Biochemist: Which surface does this 68-residue minibinder cover? Its target is a deazaflavin-dependent oxidoreductase of the nitroreductase family, from the Terrabacteria group.

Target sequence: MSEQQDFNQTVIEEFRANGGRVGGRLDGVDLVLVTHTGARTGRALTTPLGHVVDGDDLVVVAANRGSATHPSWYHNMVANPDVTVEVGSATYQAKAIVATGDERARLWDRIAALKPFLLDFQDKAGPREIPLVVLRRA

Starting binder: MTDMELFIAFLVKAFASSNPEFGRRLAEKAKKSSEKRLEKLRMAKEEYLFAGDYEGFYKFVDNFIENN

Computed backbone of the complex, before any changes:
């Protein structure tokens, strides 16, 4: 198992054991676990992601640290928008909805104000507009 | 334990799962590191994990271990 896969599994175990908290009070990241379907494999994958709350929705950001390409989990969620969300101690089914137009603009302004490092990632991504994916309860 | 100590203990546990030597090196380096350097490590975790980029975070930690 790769170093990345082992780290992910440890994060998932800590998340589930501690009501969604990972790494003590200094973790700095509000995590969500998203179980999504591999677009090529059809297999379930669970990825811990940072998120921002927007009303009753959670928003995850496909920044890929400013890479010119989208992250694999983004492609998976576009291919199959049915996902399972774990946040805190709650688990629910959701639809992954890519924000567009005025909604995307509003969400970006709010999220980048909360997480200013995303502005650097958008600069690095060049022409790739970083997707914002809304996780809405199904 | 302080919140920083809990954070470091978590990282050591997470990385040691498949690479105990990497975990030991991180623990040793962290003990010798200033609060400023440890805060940079915590901030990097936020950036990388918010983006879901665990491979990038591993590379950042590797560099943290190898440098001052």

Structural biologist: It covers the target's N-terminal helix around F7, the loop from V22 to V29, a stretch around G50 and the helix bearing F117, mainly with its own first, third and fourth helices. All structures and binding effects here are computed predictions, not experimental findings. Each step is compared with the reference, the best design so far, which is initially the starting binder.

Biochemist: What does Y48D do in the binder's third helix?

Structural biologist: Predicted affinity is much lower. The tyrosine rests against target R65, and although aspartate might seem a good partner for arginine, the variant has no reliably modelled binding position. A short carboxylate probably cannot replace the ring's reach and surface.

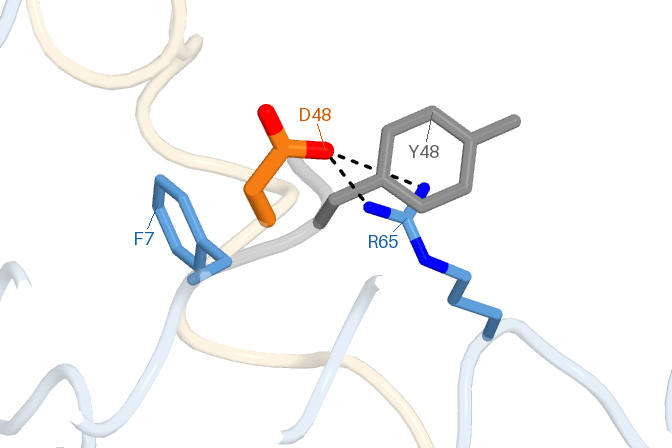
Y48D near target F7 and R65, with the old side chain gray, the new one orange and target residues blue. Each close-up shows one of several predicted models, with close polar atoms joined by dashes; the text follows the consensus of the predictions, so the two can differ.

Biochemist: And F57I, in the fourth helix?

Structural biologist: It is predicted to impair binding. Binder F57 is one of several hydrophobic residues gathered around target F7. The variant's placement is uncertain, but I infer that branched isoleucine fits against that ring less well than another ring does.

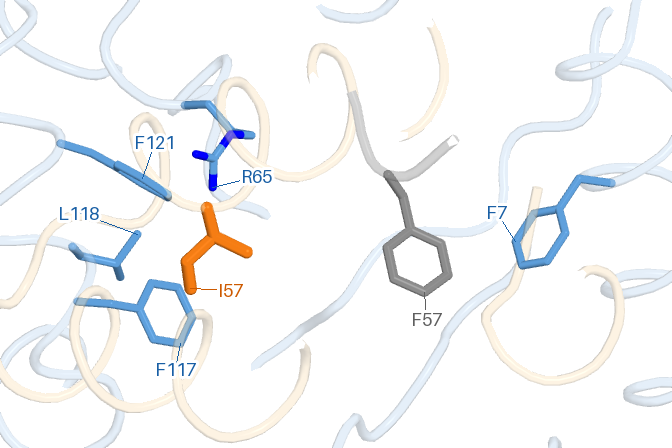
F57I overlaid on the reference pose, with target F7, R65, F117, L118 and F121.

Biochemist: How does F50K fare in the third helix?

Structural biologist: It is predicted to be severely damaging. Binder F50 nestles among target G50, H51, V52, V61, K115, F117 and L118, a largely nonpolar site. No dependable complex emerges with lysine, perhaps because it would bury a positive charge close to target K115.

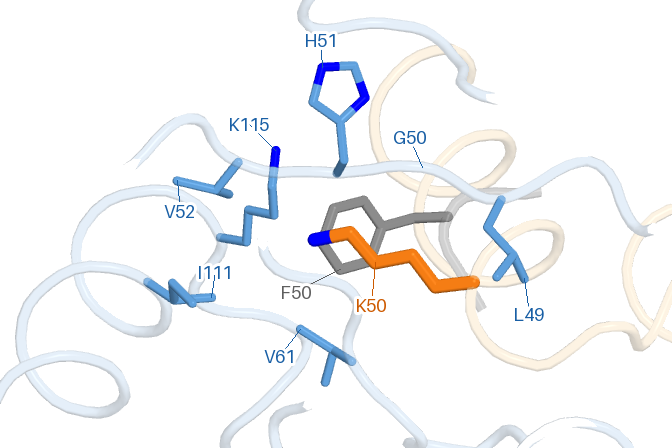
F50K among target G50, H51, V52, V61 and K115.

Biochemist: What about Y54W, in the fourth helix?

Structural biologist: Predicted affinity is about the same, so the reference stays. Tyrosine touches target Q4, F7, N8 and P48 and hydrogen-bonds to the P48 backbone. Tryptophan keeps only the Q4 and F7 contacts, which suggests that the hydrogen bond is dispensable when a large ring still covers the target's helix.

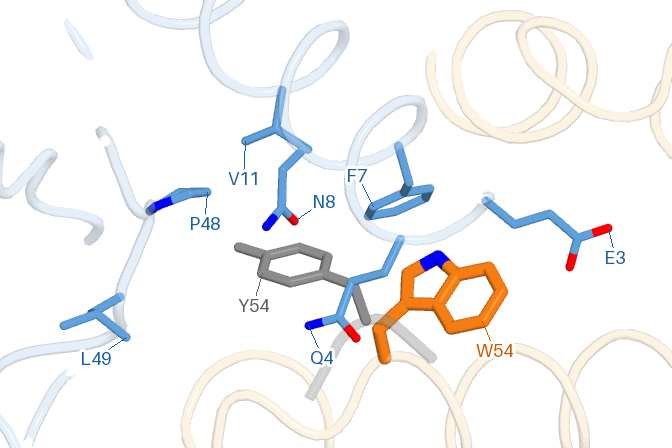
Y54W beside target Q4, F7, N8 and P48.

Biochemist: Back at binder position 50, what does F50T give?

Structural biologist: Lower predicted affinity, though the drop is smaller than with lysine. Its contacts cannot be assigned with confidence. Threonine brings no charge, but is probably too small to span the site from target V61 to F117 as phenylalanine does.

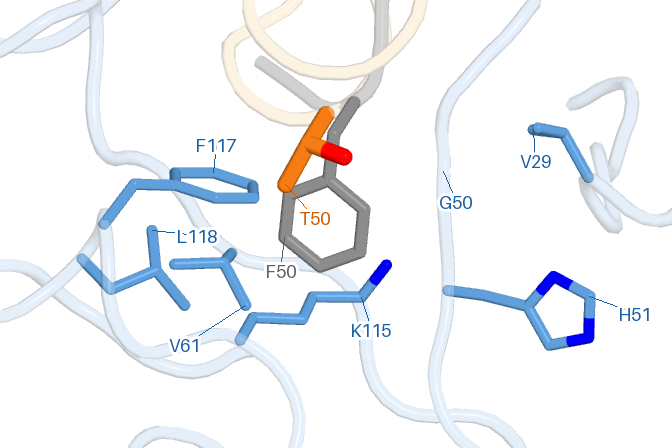
F50T with target G50, H51, V61, F117 and L118.

Biochemist: What happens with D3F, near the start of the first helix?

Structural biologist: The edit is predicted to be damaging. The aspartate lies against target R25 and L26 and forms a salt bridge with R25. Phenylalanine cannot offer that polar pairing, and the prediction settles on no clear arrangement for the variant.

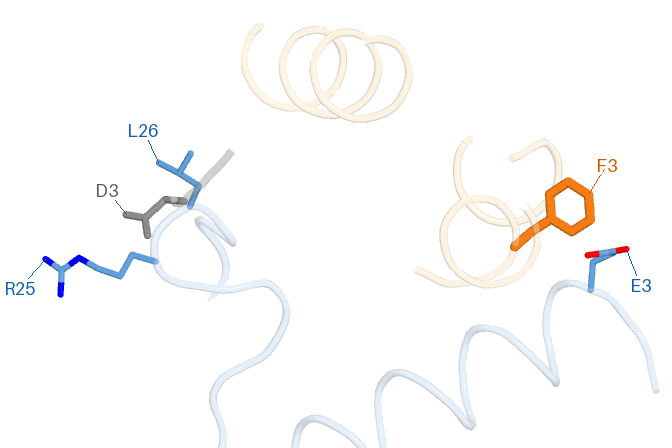
D3F superimposed on the reference pose, near target E3, R25 and L26.

Biochemist: And E46I, in the third helix?

Structural biologist: It is predicted to be tolerated, with no real gain, and is not kept. Glutamate contacts target G28, V29 and F117 and forms a salt bridge with K115. Isoleucine retains just G28 and V29, while binder K45 gains a hydrogen bond to the backbone of target V22. That may compensate, or the salt bridge may contribute little.

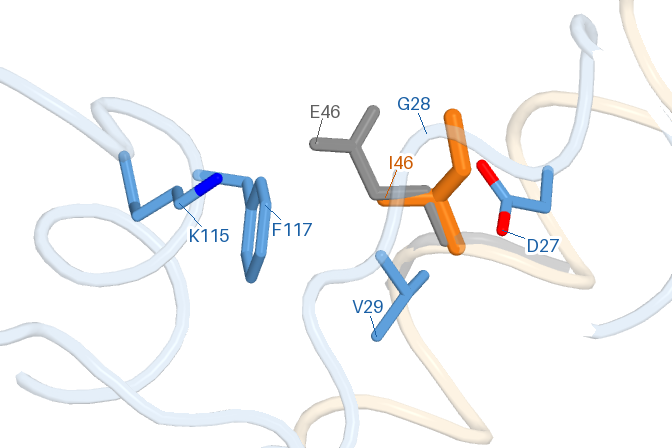
E46I beside target G28, V29, K115 and F117.

Biochemist: What is the effect of F10N in the first helix?

Structural biologist: Predicted affinity falls. The ring covers target V11, E14, V22 and G23, where helix and loop come together. There is no trustworthy pose for the variant, but small, polar asparagine would presumably leave much of that patch uncovered.

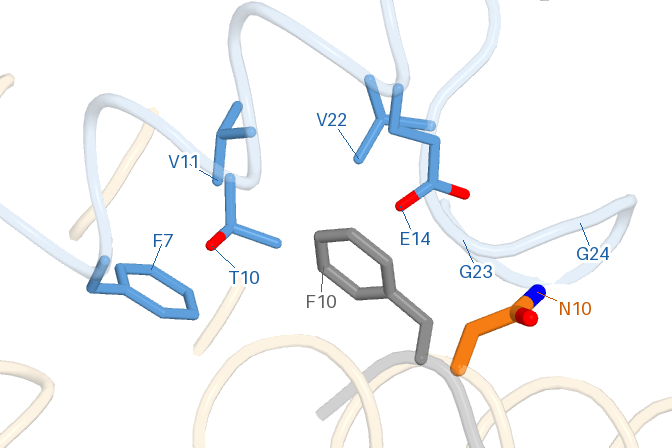
F10N facing target V11, E14, V22 and G23.

Biochemist: How does D3V compare with the reference?

Structural biologist: It is predicted to impair binding severely, and the binder can no longer be placed reliably. Valine cannot pair with target R25 as aspartate does. Aspartate also tends to stabilize the first turn of a helix, so the binder's own structure may be involved.

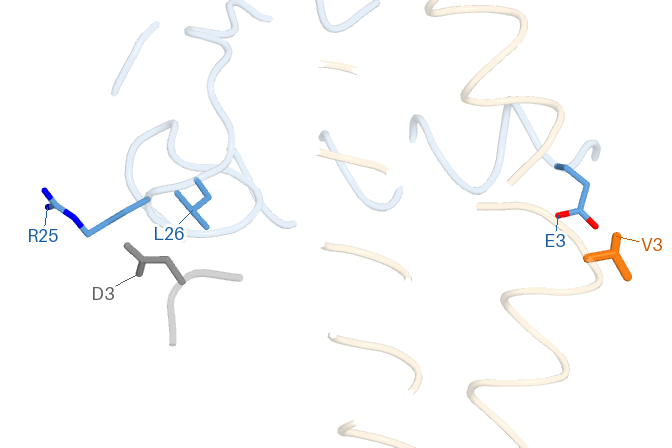
D3V laid over the reference pose, with target E3, R25 and L26.

Biochemist: And D3I?

Structural biologist: Predicted affinity is again far lower, with no well-defined complex. Target L26 is within reach of this position, yet a larger hydrophobic side chain apparently cannot make up for losing the carboxylate.

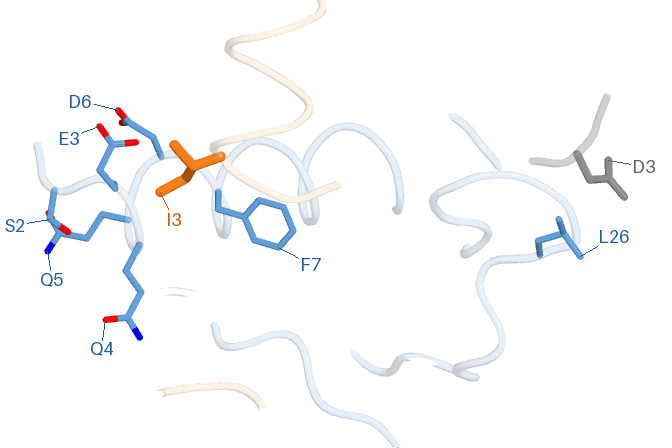
D3I overlaid on the reference pose, with target S2 through F7 and L26.

Biochemist: What does E46L do?

Structural biologist: It leaves predicted affinity essentially unchanged, and glutamate stays. Like isoleucine, leucine touches target G28 and V29 while giving up F117 and the K115 salt bridge. No new hydrogen bond appears this time, which favors the idea that this salt bridge adds little. Charged groups pay to shed water, often cancelling much of their attraction.

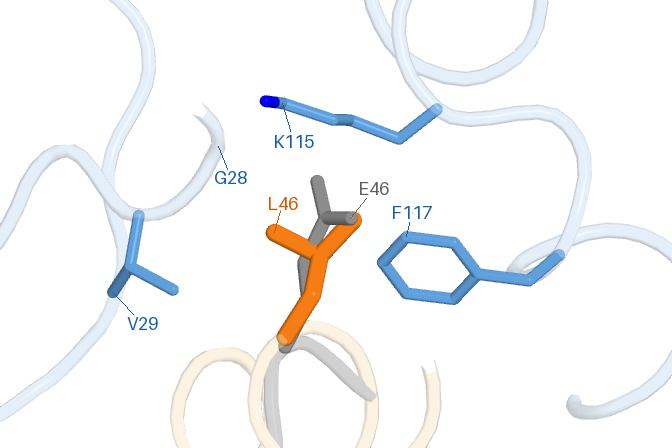
E46L next to target G28, V29, K115 and F117.

Biochemist: Returning to binder position 10, what does F10I give?

Structural biologist: Predicted affinity is lower, and the variant's position on the target is in doubt. Isoleucine is hydrophobic but, like asparagine, falls short of phenylalanine. I infer that the patch formed by target V11, E14, V22 and G23 suits a broad, flat ring, and that nonpolar character alone is not enough.

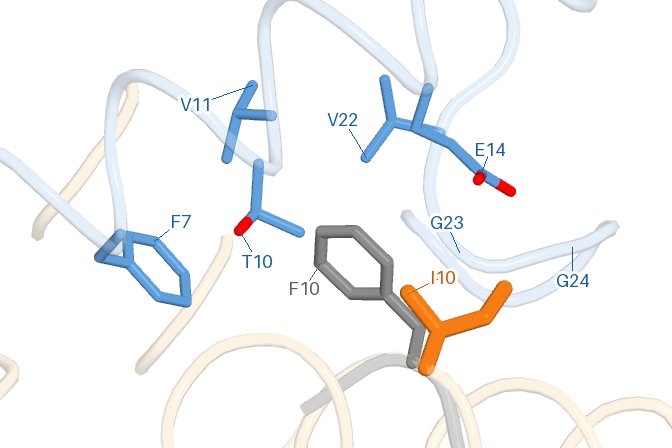
F10I superimposed on the reference pose, with target V11, E14, V22 and G23.

Biochemist: What about Y58D, in the fourth helix?

Structural biologist: That step is predicted to impair binding. The tyrosine leans on target E3. The new geometry is uncertain, but aspartate would remove the ring and put one negative charge near another, and either could contribute.

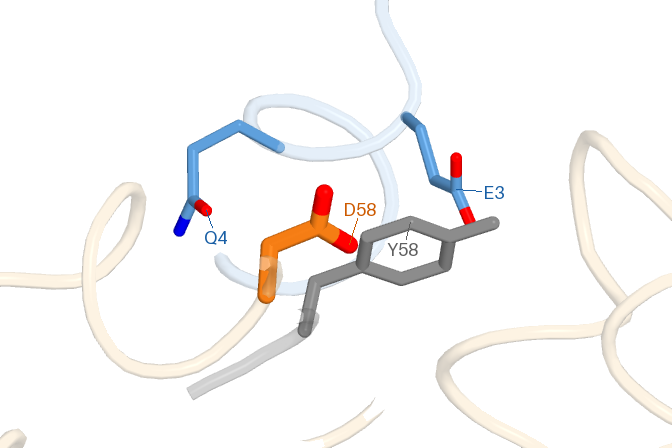
Y58D near target E3 and Q4.

Biochemist: How does F50Y fare?

Structural biologist: Predicted affinity is higher, and this variant becomes the reference. Tyrosine keeps the contacts with target G50, H51, V61, F117 and L118 but loses V52 and K115, while binder L6 now meets target G24. Together with the lysine and threonine results, this suggests that the site prefers an aromatic ring. These contacts do not show why the hydroxyl helps.

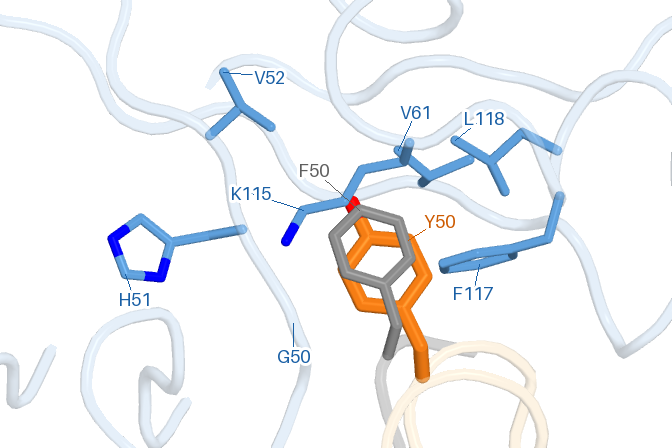
F50Y among target G50, H51, V52, V61, K115, F117 and L118.

Biochemist: With F50Y in place, what does D3F do?

Structural biologist: It is predicted to be severely damaging and is not kept. In this reference, binder D3 still touches target R25 and L26 but forms no salt bridge, so losing that bridge cannot be the whole explanation. The variant has no reliable pose to inspect. A small, polar side chain may simply suit this end of the helix and the adjacent target loop.

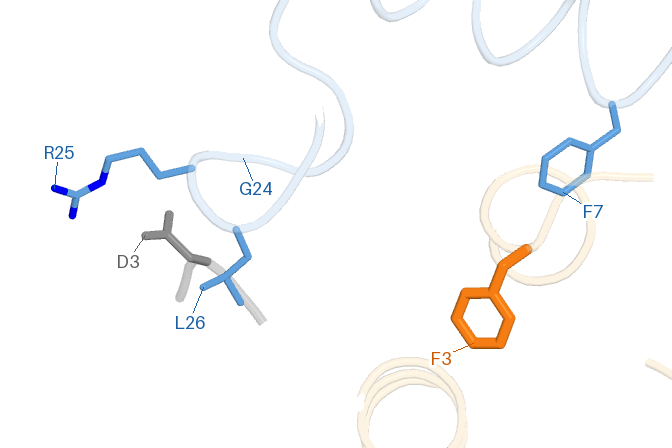
D3F overlaid on the reference pose, with target F7, G24, R25 and L26.

Biochemist: And S17R, toward the other end of the first helix?

Structural biologist: It is predicted to improve binding, and joins F50Y in the reference. Serine only grazes target D6, F7 and T10. Arginine lies along D6 and Q9, hydrogen-bonds to T10 and forms a salt bridge with E13. Its length and positive charge probably let it engage an acidic side of the target's helix that serine can hardly reach.

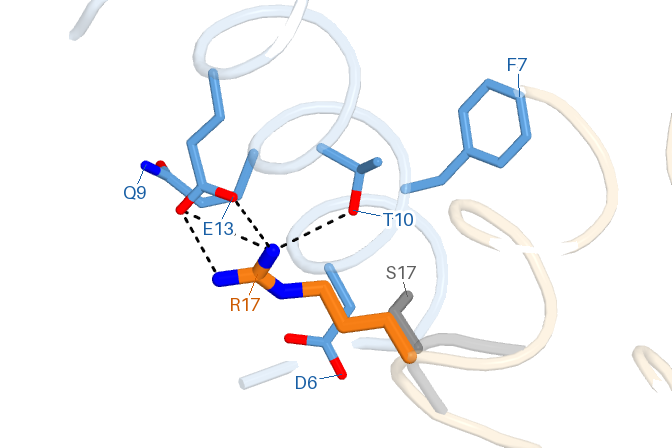
S17R alongside target D6, F7, Q9, T10 and E13.

Biochemist: What happens with E47L, in the third helix?

Structural biologist: This edit is predicted to be advantageous and is carried into the reference. Glutamate rests against target F117, whereas leucine meets F121. Elsewhere, binder F10 gains contact with target F7, binder Y48 with target V11, and binder D53 with target F121. A nonpolar side chain plausibly suits this aromatic surface better than a carboxylate does, and the more distant changes suggest that the binder also settles a little differently.

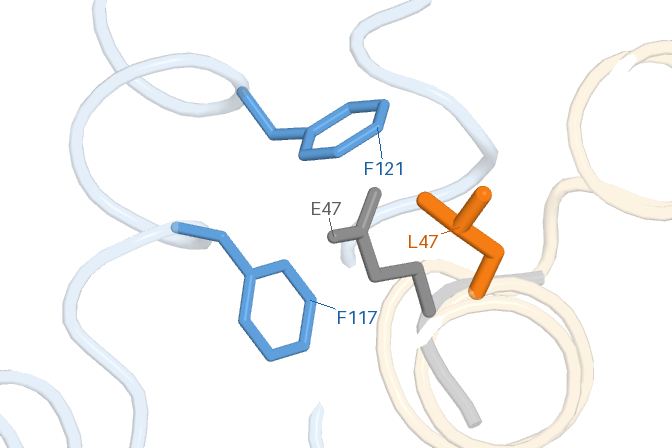
E47L beside target F117 and F121.

Biochemist: Which design ranks highest overall?

Structural biologist: The one carrying S17R/E47L/F50Y. Its predicted affinity is far higher than the starting binder's, and its interface is modelled with confidence.

Final binder: MTDMELFIAFLVKAFARSNPEFGRRLAEKAKKSSEKRLEKLRMAKELYLYAGDYEGFYKFVDNFIENN

In this complex, binder Y50 hydrogen-bonds to the backbone of target D30 and H51, which offers a possible role for its hydroxyl. Its neighbors make backbone-to-backbone hydrogen bonds, binder L49 with target G50 and binder A51 with target N64 and R65. In the first helix, R17 keeps its links to target T10 and E13, K13 forms a salt bridge with target E14, and D3 hydrogen-bonds to the backbone of target R25.

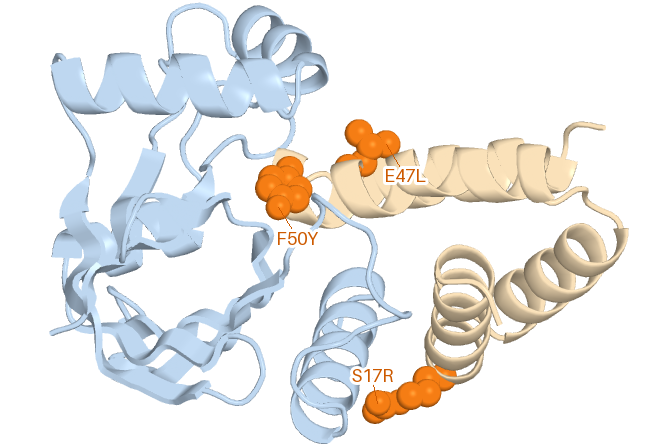
The whole final complex, with the target pale blue, the binder pale orange and the S17R/E47L/F50Y side chains as orange spheres.

Biochemist: So what does this target want from a binder?

Structural biologist: The predictions favor an aromatic core with polar contacts at its edges. Binder F10, Y48 and F57 gather around target F7 in the final model, and each non-aromatic replacement tried at those positions lowers predicted affinity, as does aspartate in place of Y58. Position 50 does best with tyrosine, followed by phenylalanine. Leucine is favored at 47, beside target F121, arginine at 17, facing T10 and E13, and aspartate at 3, next to R25. There is some freedom at 46, where isoleucine and leucine are predicted to be tolerated, and at 54, where tryptophan is. The predictions argue against hydrophobic side chains at 3, lysine or threonine at 50, and trading the interface rings for smaller or charged residues.